# Substitutions in a nanobody against Sordariales profilin

The target is profilin from Sordariales, possibly a single domain of it.

Target sequence: MAYAKSFSARYADEKTILDQLNKIFPMSTGVAIIYQRGRFICSTPRELTREESSAIKAAIKANHYDDDGL

Starting nanobody, numbered sequentially along the chain: QVQLVESGGGLVQAGGSLRLSCAASGRTSSIRRMGWFRQAPGKERESVAAISWSDGSTHYADSVKGRFTISRDNSKNTVYLQMNSLKPEDTAVYYCAAWARDPDRGVLEYNYWGQGTQVTVSS

Predicted starting complex, target first:
Amino acid sequence: MAYAKSFSARYADEKTILDQLNKIFPMSTGVAIIYQRGRFICSTPRELTREESSAIKAAIKANHYDDDGL
Amino acid sequence: QVQLVESGGGLVQAGGSLRLSCAASGRTSSIRRMGWFRQAPGKERESVAAISWSDGSTHYADSVKGRFTISRDNSKNTVYLQMNSLKPEDTAVYYCAAWARDPDRGVLEYNYWGQGTQVTVSS
């Protein structure tokens, strides 16, 4: 069974999200990212926890760092 | 454009040990994860162990925890599977696999595979 969770594509690229999914699902295959309507949709073998979703959002923010620390 | 070569398979009595090796060559800088899989006759291929390149963390199937250890040689692109306390149900072809990140694909997929090495555990 596959589960879906989406993230805004505004400040993200696929490799940042994919690297995070590799940490969360270190033995799984077939975990995928699809771009749709301005969002990345992640297909996963189980539902992401709140903590896991927050870690992905934090990694996206860290890769899109600017001078004012946003 | 990664090549994987396994070695170390063979015949061993139950309770014995074997050490599998997998040497990676080619464009190894793209490797993000390596793992071991196995396939017994009439069964689906299953993941056994994985090691992450980013932090060296290791992960195991429940059926092998405490008995198998995956490790890597950081100065070489070689991964090992130490298999202890072997049981007849561990009999399978064991495959080394690597996930090397491809910028054109958003899929966690082992995209390079070794030829497989037979492990046979007799009772």
């Amino acid at each position: 069974m596959a589960y879906a969770k989406s993230f805004s594509a505004r400040y993200a690229d696929e490799k940042t999200i994919l690297d995070q999914l590799n940490k969360i699902f270190p033995m799984s295959t077939g975990v995928a990212i699809i771009y749709q309507r301005g969002r990345f949709i992640c297909s996963t073998p189980r539902e992401l926890t709140r903590e896991e979703s927050s870690a992905i959002k934090a990694a996206i923010k860290a890769n899109h760092y600017d001078d004012d620390g946003l | 454009q990664v090549q994987l070569v396994e070695s170390g398979g063979g015949l061993v009595q139950a309770g014995g040990s074997l050490r599998l090796s997998c040497a990676a060559s080619g464009r190894t800088s793209s490797i993000r994860r390596m793992g071991w899989f196995r396939q017994a006759p009439g069964k689906e291929r299953e993941s056994v162990a994985a090691i992450s390149w980013s932090d060296g963390s290791t992960h195991y199937a429940d059926s092998v925890k405490g008995r198998f250890t995956i490790s890597r040689d950081n100065s070489k692109n070689t991964v090992y599977l130490q298999m202890n306390s072997l049981k007849p149900e561990d009999t399978a072809v064991y495959y080394c696999a690597a996930w090397a990140r491809d910028p054109d694909r958003g899929v966690l997929e082992y995209n390079y595979w070794g030829q497989g090495t037979q492990v046979t555990v007799s009772s």

All structures and binding outcomes here come from computed predictions, and none was measured.

## Round 1

R32I, H59L and W99I changed the binder's CDR1, CDR2 and CDR3, respectively. The original residues had no known partners, because the starting design could not be placed reliably on the target. After these substitutions, the binder was predicted to hold on about as tightly as before. Its placement remained uncertain, and the starting design was retained.

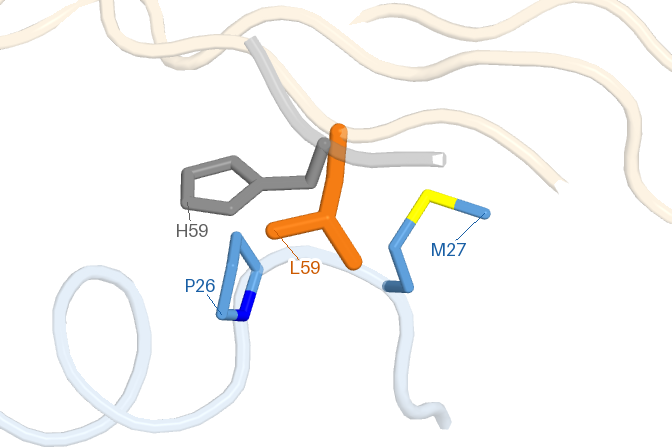
H59L near target Pro26 and Met27, with the old side chain gray, the new one orange and target residues blue. The close-ups each come from a single predicted structure, whose polar contacts are dashed; only those that persist from model to model count as bonds in the text.

## Round 2

R33H replaced a CDR1 arginine whose contacts were likewise unknown. The computed verdict was detrimental. Neither version docked convincingly, so no contact explained the loss, and the substitution was dropped.

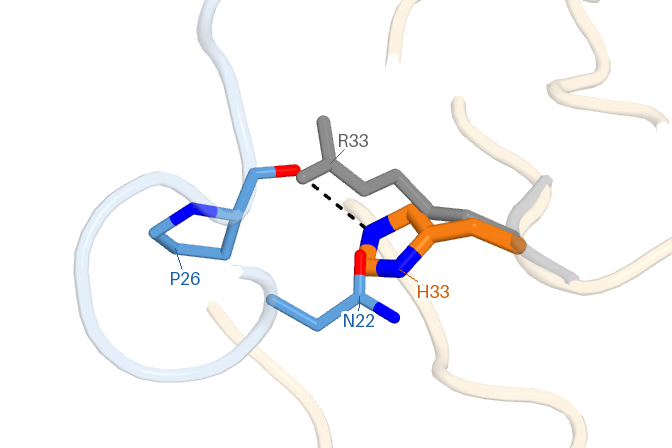
R33H near target Asn22 and Pro26, with the old binder laid onto the new pose.

## Round 3

L108W enlarged a CDR3 leucine with no established partners. Versus the starting design, the variant was predicted to be the stronger binder, and it became the best design so far. Trp108 lay against target Glu14, Leu18 and Ile33 and made a backbone-to-backbone hydrogen bond with Ile33. Its broad ring may have helped settle the loop between the target's helix and strand.

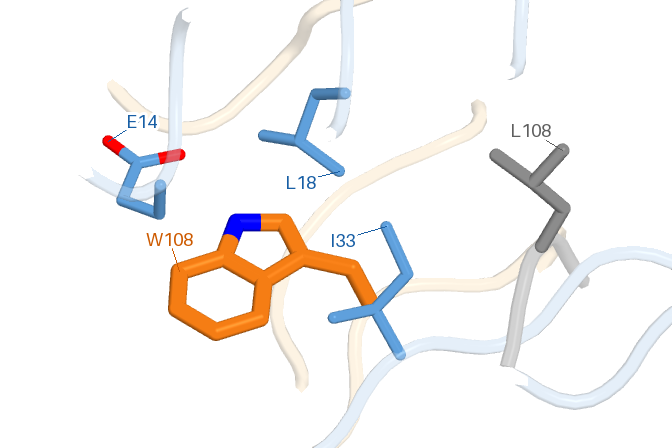
L108W with target Glu14, Leu18 and Ile33, the old binder laid onto the new pose.

## Round 4

R32L and R33M removed neighboring CDR1 charges. Arg32 had touched target Leu18, while Arg33 had hydrogen-bonded to target Asn22 and the backbone of Phe25 and Pro26. Predicted affinity rose, and both substitutions were kept.

Leu32 covered target Glu14 and Leu18, Met33 rested on Asn22, and binder Ser54 reached target Lys15, although Trp108 left Leu18. Nonpolar contact along the helix may have outweighed the lost hydrogen bonds, but neither substitution could be credited alone.

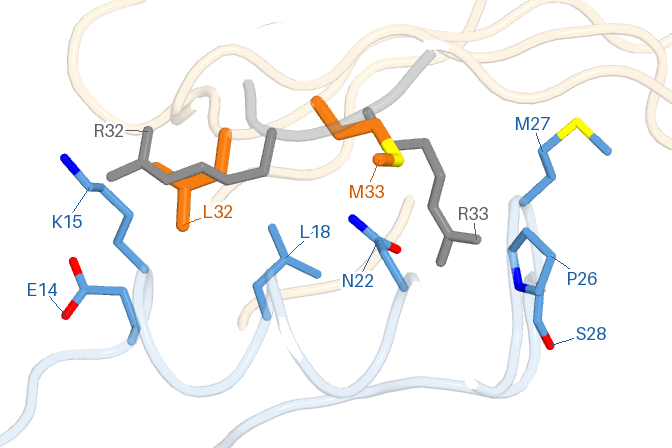
R32L and R33M with target Glu14, Lys15, Leu18, Asn22 and Pro26.

## Round 5

V107I and E109F altered CDR3, where Val107 had touched target Ile34 and Glu109 target Ala32. Applied to the best design so far, the pair strongly disfavored modelled binding and was discarded.

Ile107 moved to target Leu18, and Phe109 to Leu18, Leu21, Asn22 and Val31. Their backbones bonded to target Ile33 and Val31, respectively, suggesting that the loop had slipped along the strand. Binder Ser54 and Trp99 lost hydrogen bonds, so the new contacts apparently came at the expense of a better arrangement.

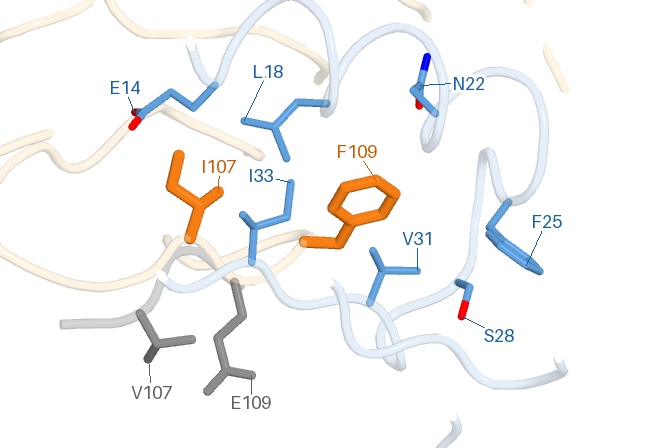
V107I and E109F with target Leu18, Asn22, Val31 and Ile33.

## Round 6

R105T and W108S shortened CDR3 side chains. Arg105 had no lasting partner, whereas Trp108 had touched target Glu14 and Ile33. The binder bearing both was expected to stick better than the best design so far, and replaced it.

Ser108 kept the backbone bond to target Ile33 and added a hydrogen bond to Glu14. Binder Trp99 switched its hydrogen bond from target Val31 to Glu14, and binder Ser52 bonded to target Asp19. These polar pairings plausibly helped, though Thr105, still without a partner, may also have contributed.

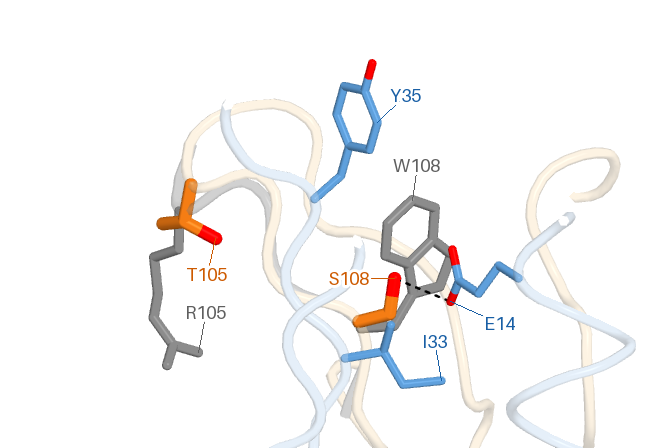
R105T and W108S with target Glu14, Ile33 and Tyr35.

## Round 7

W99L replaced a CDR3 tryptophan that had hydrogen-bonded to target Glu14 and covered Leu18, Val31, Ala32 and Ile33. Afterward, the binder was predicted to hold on far more loosely, so Trp99 stayed. Of those partners, Leu99 reached only Leu18. Leucine was probably too small to span the nonpolar surface from helix to strand.

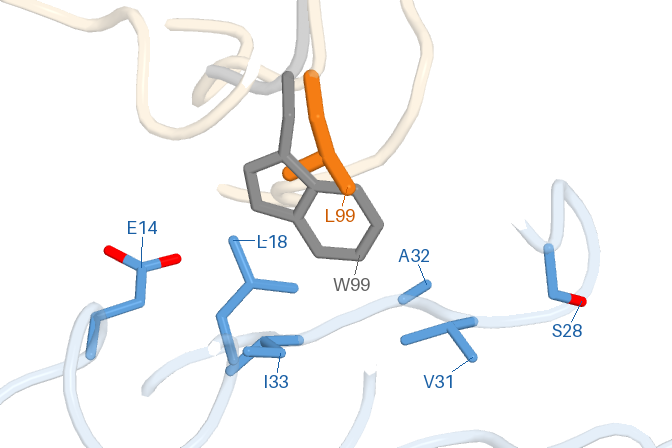
W99L with target Glu14, Leu18, Val31, Ala32 and Ile33.

## Round 8

L32R accompanied W99L. Binder Leu32 had lain against target Glu14, Lys15 and Leu18, and Trp99 had bridged helix and strand. The pair was computed to be highly detrimental and was rejected. Arg32 formed a salt bridge with target Glu14, but Leu99 again lost the strand. The added charge pair evidently could not make up for the missing ring.

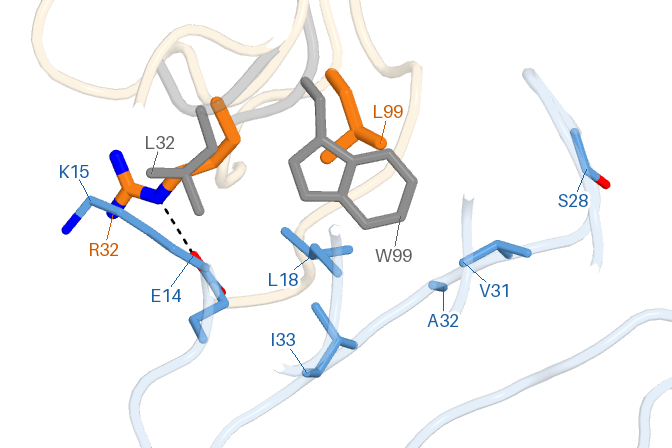
L32R and W99L with target Glu14, Lys15, Leu18 and Ile33.

## Round 9

A50N and D55Q in CDR2 were combined with E109Q in CDR3. Ala50 had touched target Met27, Asp55 had sat near the like-charged target Asp19, and Glu109 had contacted target Ala32. Versus the best design so far, this variant was the stronger binder in the predictions, and all three were carried forward.

Asn50 hydrogen-bonded to target Asn22 and the Pro26 backbone, and binder His59 also bonded to Asn22. Gln55 rested against target Asp19, while Gln109 stayed on Ala32, and Trp99 lost its bond to Glu14. New hydrogen bonds and relief of charge repulsion were both plausible, inseparable explanations.

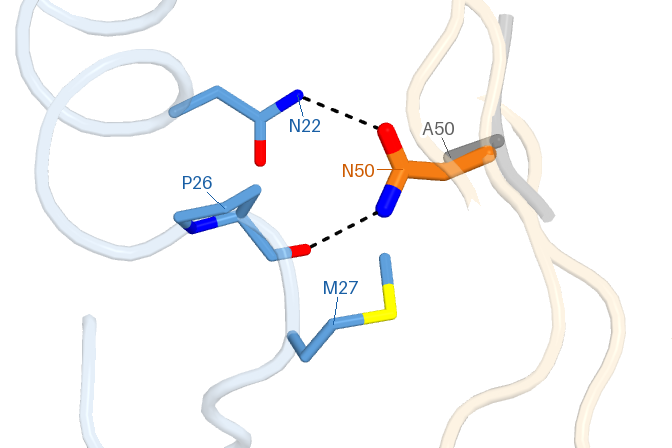
A50N with target Asn22, Pro26 and Met27.

## Round 10

N50A and W99L removed the CDR2 amide bonded to target Asn22 and Pro26 and the CDR3 ring covering target Leu18 and Val31 through Ile33. Predicted affinity was much lower, and neither was kept. Ala50 returned to target Met27, and Leu99 retained only Leu18. Since W99L had been costly alone, the cost of N50A remained unclear.

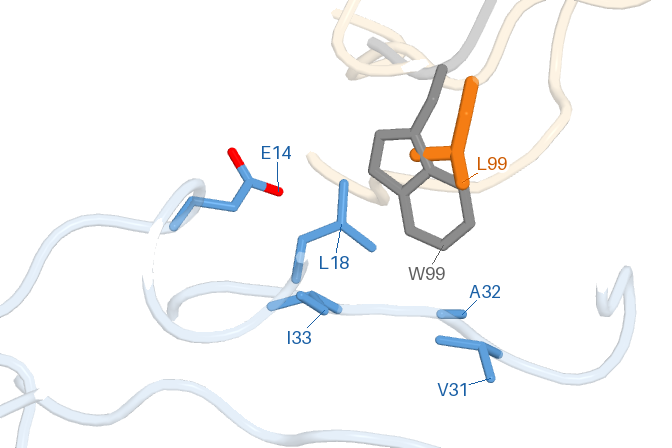
W99L with target Leu18, Val31, Ala32 and Ile33.

## Round 11

S108D put an acid in CDR3 where serine had hydrogen-bonded to target Glu14 and paired with the Ile33 backbone. The substitution strongly disfavored predicted binding and was dropped. The variant could no longer be positioned reliably, possibly because aspartate repelled target Glu14.

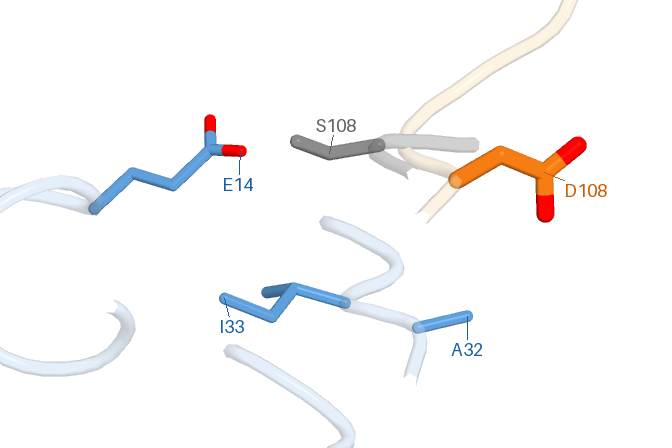
S108D near target Glu14, Ala32 and Ile33, with the variant laid onto the earlier design's pose.

## Round 12

W99L was paired with Q109M in CDR3. Trp99 had spanned target Leu18 and the strand, and Gln109 had touched target Ala32. The resulting binder was expected to stick worse than the best design so far, which stood. Met109 kept Ala32 and binder Gln55 gained a hydrogen bond to target Asp19, but Leu99 again fell short of the strand, the likeliest cause.

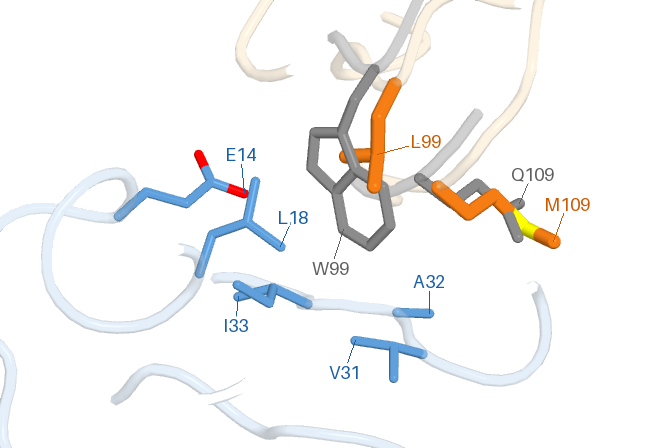
W99L and Q109M with target Leu18, Val31, Ala32 and Ile33.

## Round 13

G106V added a side chain to a CDR3 glycine that had only grazed target Ile33, Ile34 and Tyr35. The binder was then predicted to hold on far more loosely, and glycine was retained. Val106 gained a backbone hydrogen bond with target Tyr35, while binder Ser54 lost target Lys15. These contacts hardly explained so large a drop, though the loop may have needed glycine's flexibility.

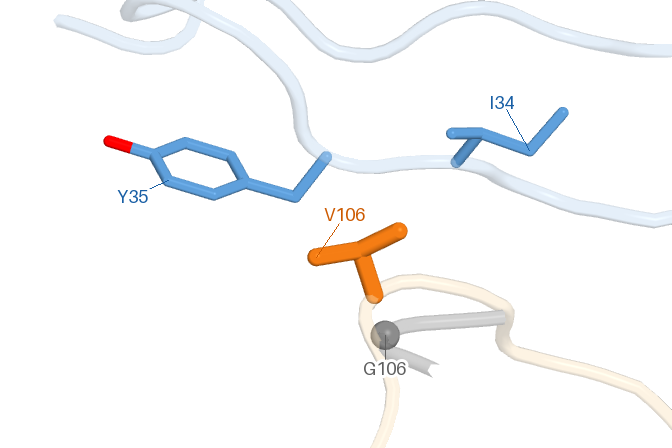
G106V with target Ile34 and Tyr35.

## Round 14

S52V and S54N replaced CDR2 serines that had both hydrogen-bonded to target Asp19, with Ser54 also touching Lys15. The modelled effect was detrimental, so the serines stayed. Val52 merely brushed target Asp19, and Asn54 scarcely reached Lys15. Small hydroxyl groups seemed better suited to this carboxylate, although the substitutions were not tested separately.

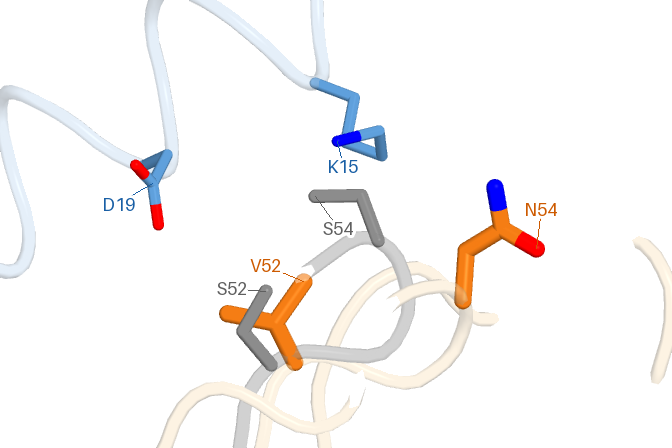
S52V and S54N with target Lys15 and Asp19.

## Round 15

S108L restored the original CDR3 leucine in place of the serine bonded to target Glu14 and Ile33. Versus the best design so far, it was predicted to be a much weaker binder and was set aside.

Leu108 kept the backbone pairing but could not hydrogen-bond to target Glu14, and binder Asn50 lost its bond to target Pro26. Lost polar contacts probably mattered. Size alone was an unlikely explanation, because the larger tryptophan had earlier outperformed leucine here.

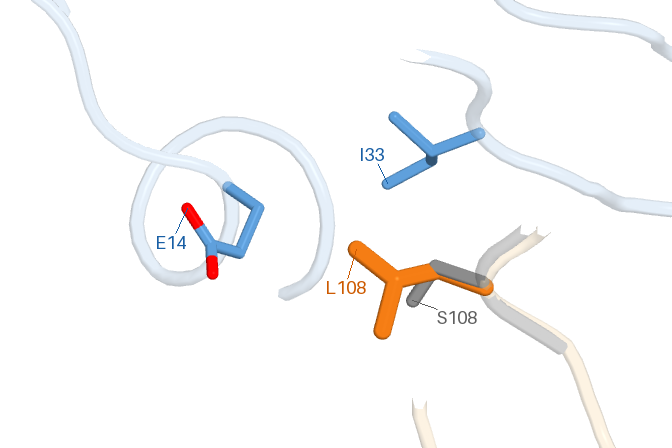
S108L with target Glu14 and Ile33.

## Round 16

S52I in CDR2 and R101Q in CDR3 replaced a serine hydrogen-bonded to target Asp19 and an arginine salt-bridged to target Glu14. Computed affinity fell sharply, and both were rejected. No dependable placement emerged. Releasing both helix acids at once may have unmoored the binder, but each substitution's share was unknown.

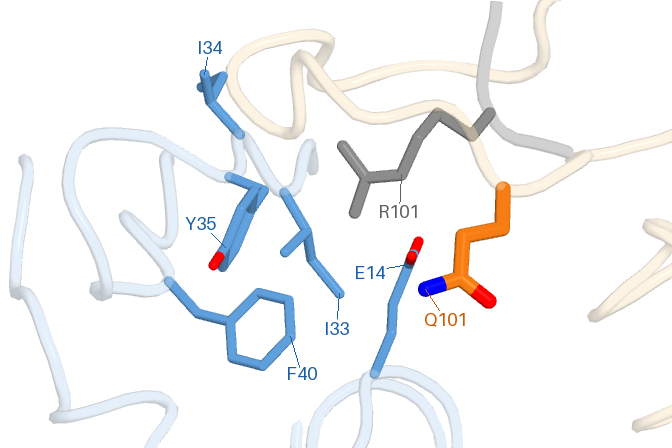
R101Q near target Glu14, Ile33, Ile34, Tyr35 and Phe40, with the variant laid onto the earlier design's pose.

## Round 17

Q109M alone replaced the CDR3 glutamine touching target Ala32. It was predicted to be essentially neutral for binding, and Gln109 remained. Methionine made the same contact, suggesting that the amide mattered little and that W99L had caused the loss in round 12.

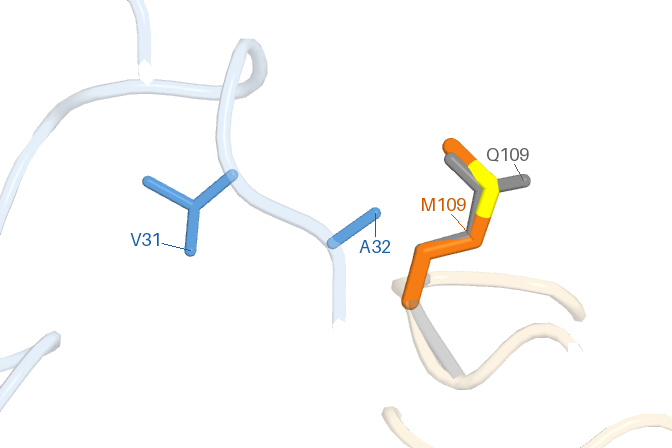
Q109M with target Val31 and Ala32.

## The final design and what the target wants

The best design overall came from round 9 and carried R32L, R33M, A50N, D55Q, R105T, L108S and E109Q. It had a confidently modelled interface and was predicted to bind far better than the start.

Final sequence: QVQLVESGGGLVQAGGSLRLSCAASGRTSSILMMGWFRQAPGKERESVANISWSQGSTHYADSVKGRFTISRDNSKNTVYLQMNSLKPEDTAVYYCAAWARDPDTGVSQYNYWGQGTQVTVSS

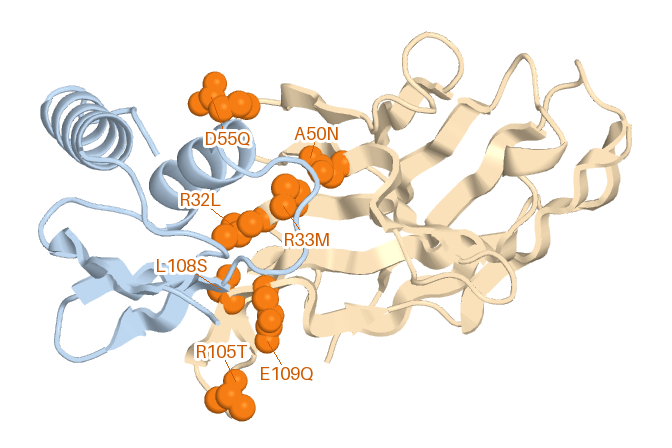
The final complex, with the target pale blue, the binder pale orange and side chains that differ from the start as orange spheres.

The predictions favored a large aromatic residue at binder position 99, joining target Leu18 to Val31, Ala32 and Ile33. Beside it, they favored CDR3 lying along the target strand, with glycine at 106, valine at 107 and serine at 108, which bonded to target Glu14 and the Ile33 backbone. Position 109 accepted glutamine or methionine.

Along the target helix, the favored designs combined nonpolar binder residues at 32 and 33 with polar partners: Arg101 for target Glu14, Ser52 and Ser54 for target Asp19, and Asn50 and His59 for target Asn22, with a neutral residue at 55. These preferences were less certain, since they rested mostly on combined substitutions.

The predictions argued against leucine at binder position 99, valine at 106, leucine or aspartate at 108, and enlarging 107 and 109 together. They also disfavored giving up hydrogen bonds to the target's helix acids, or placing negative charge beside them.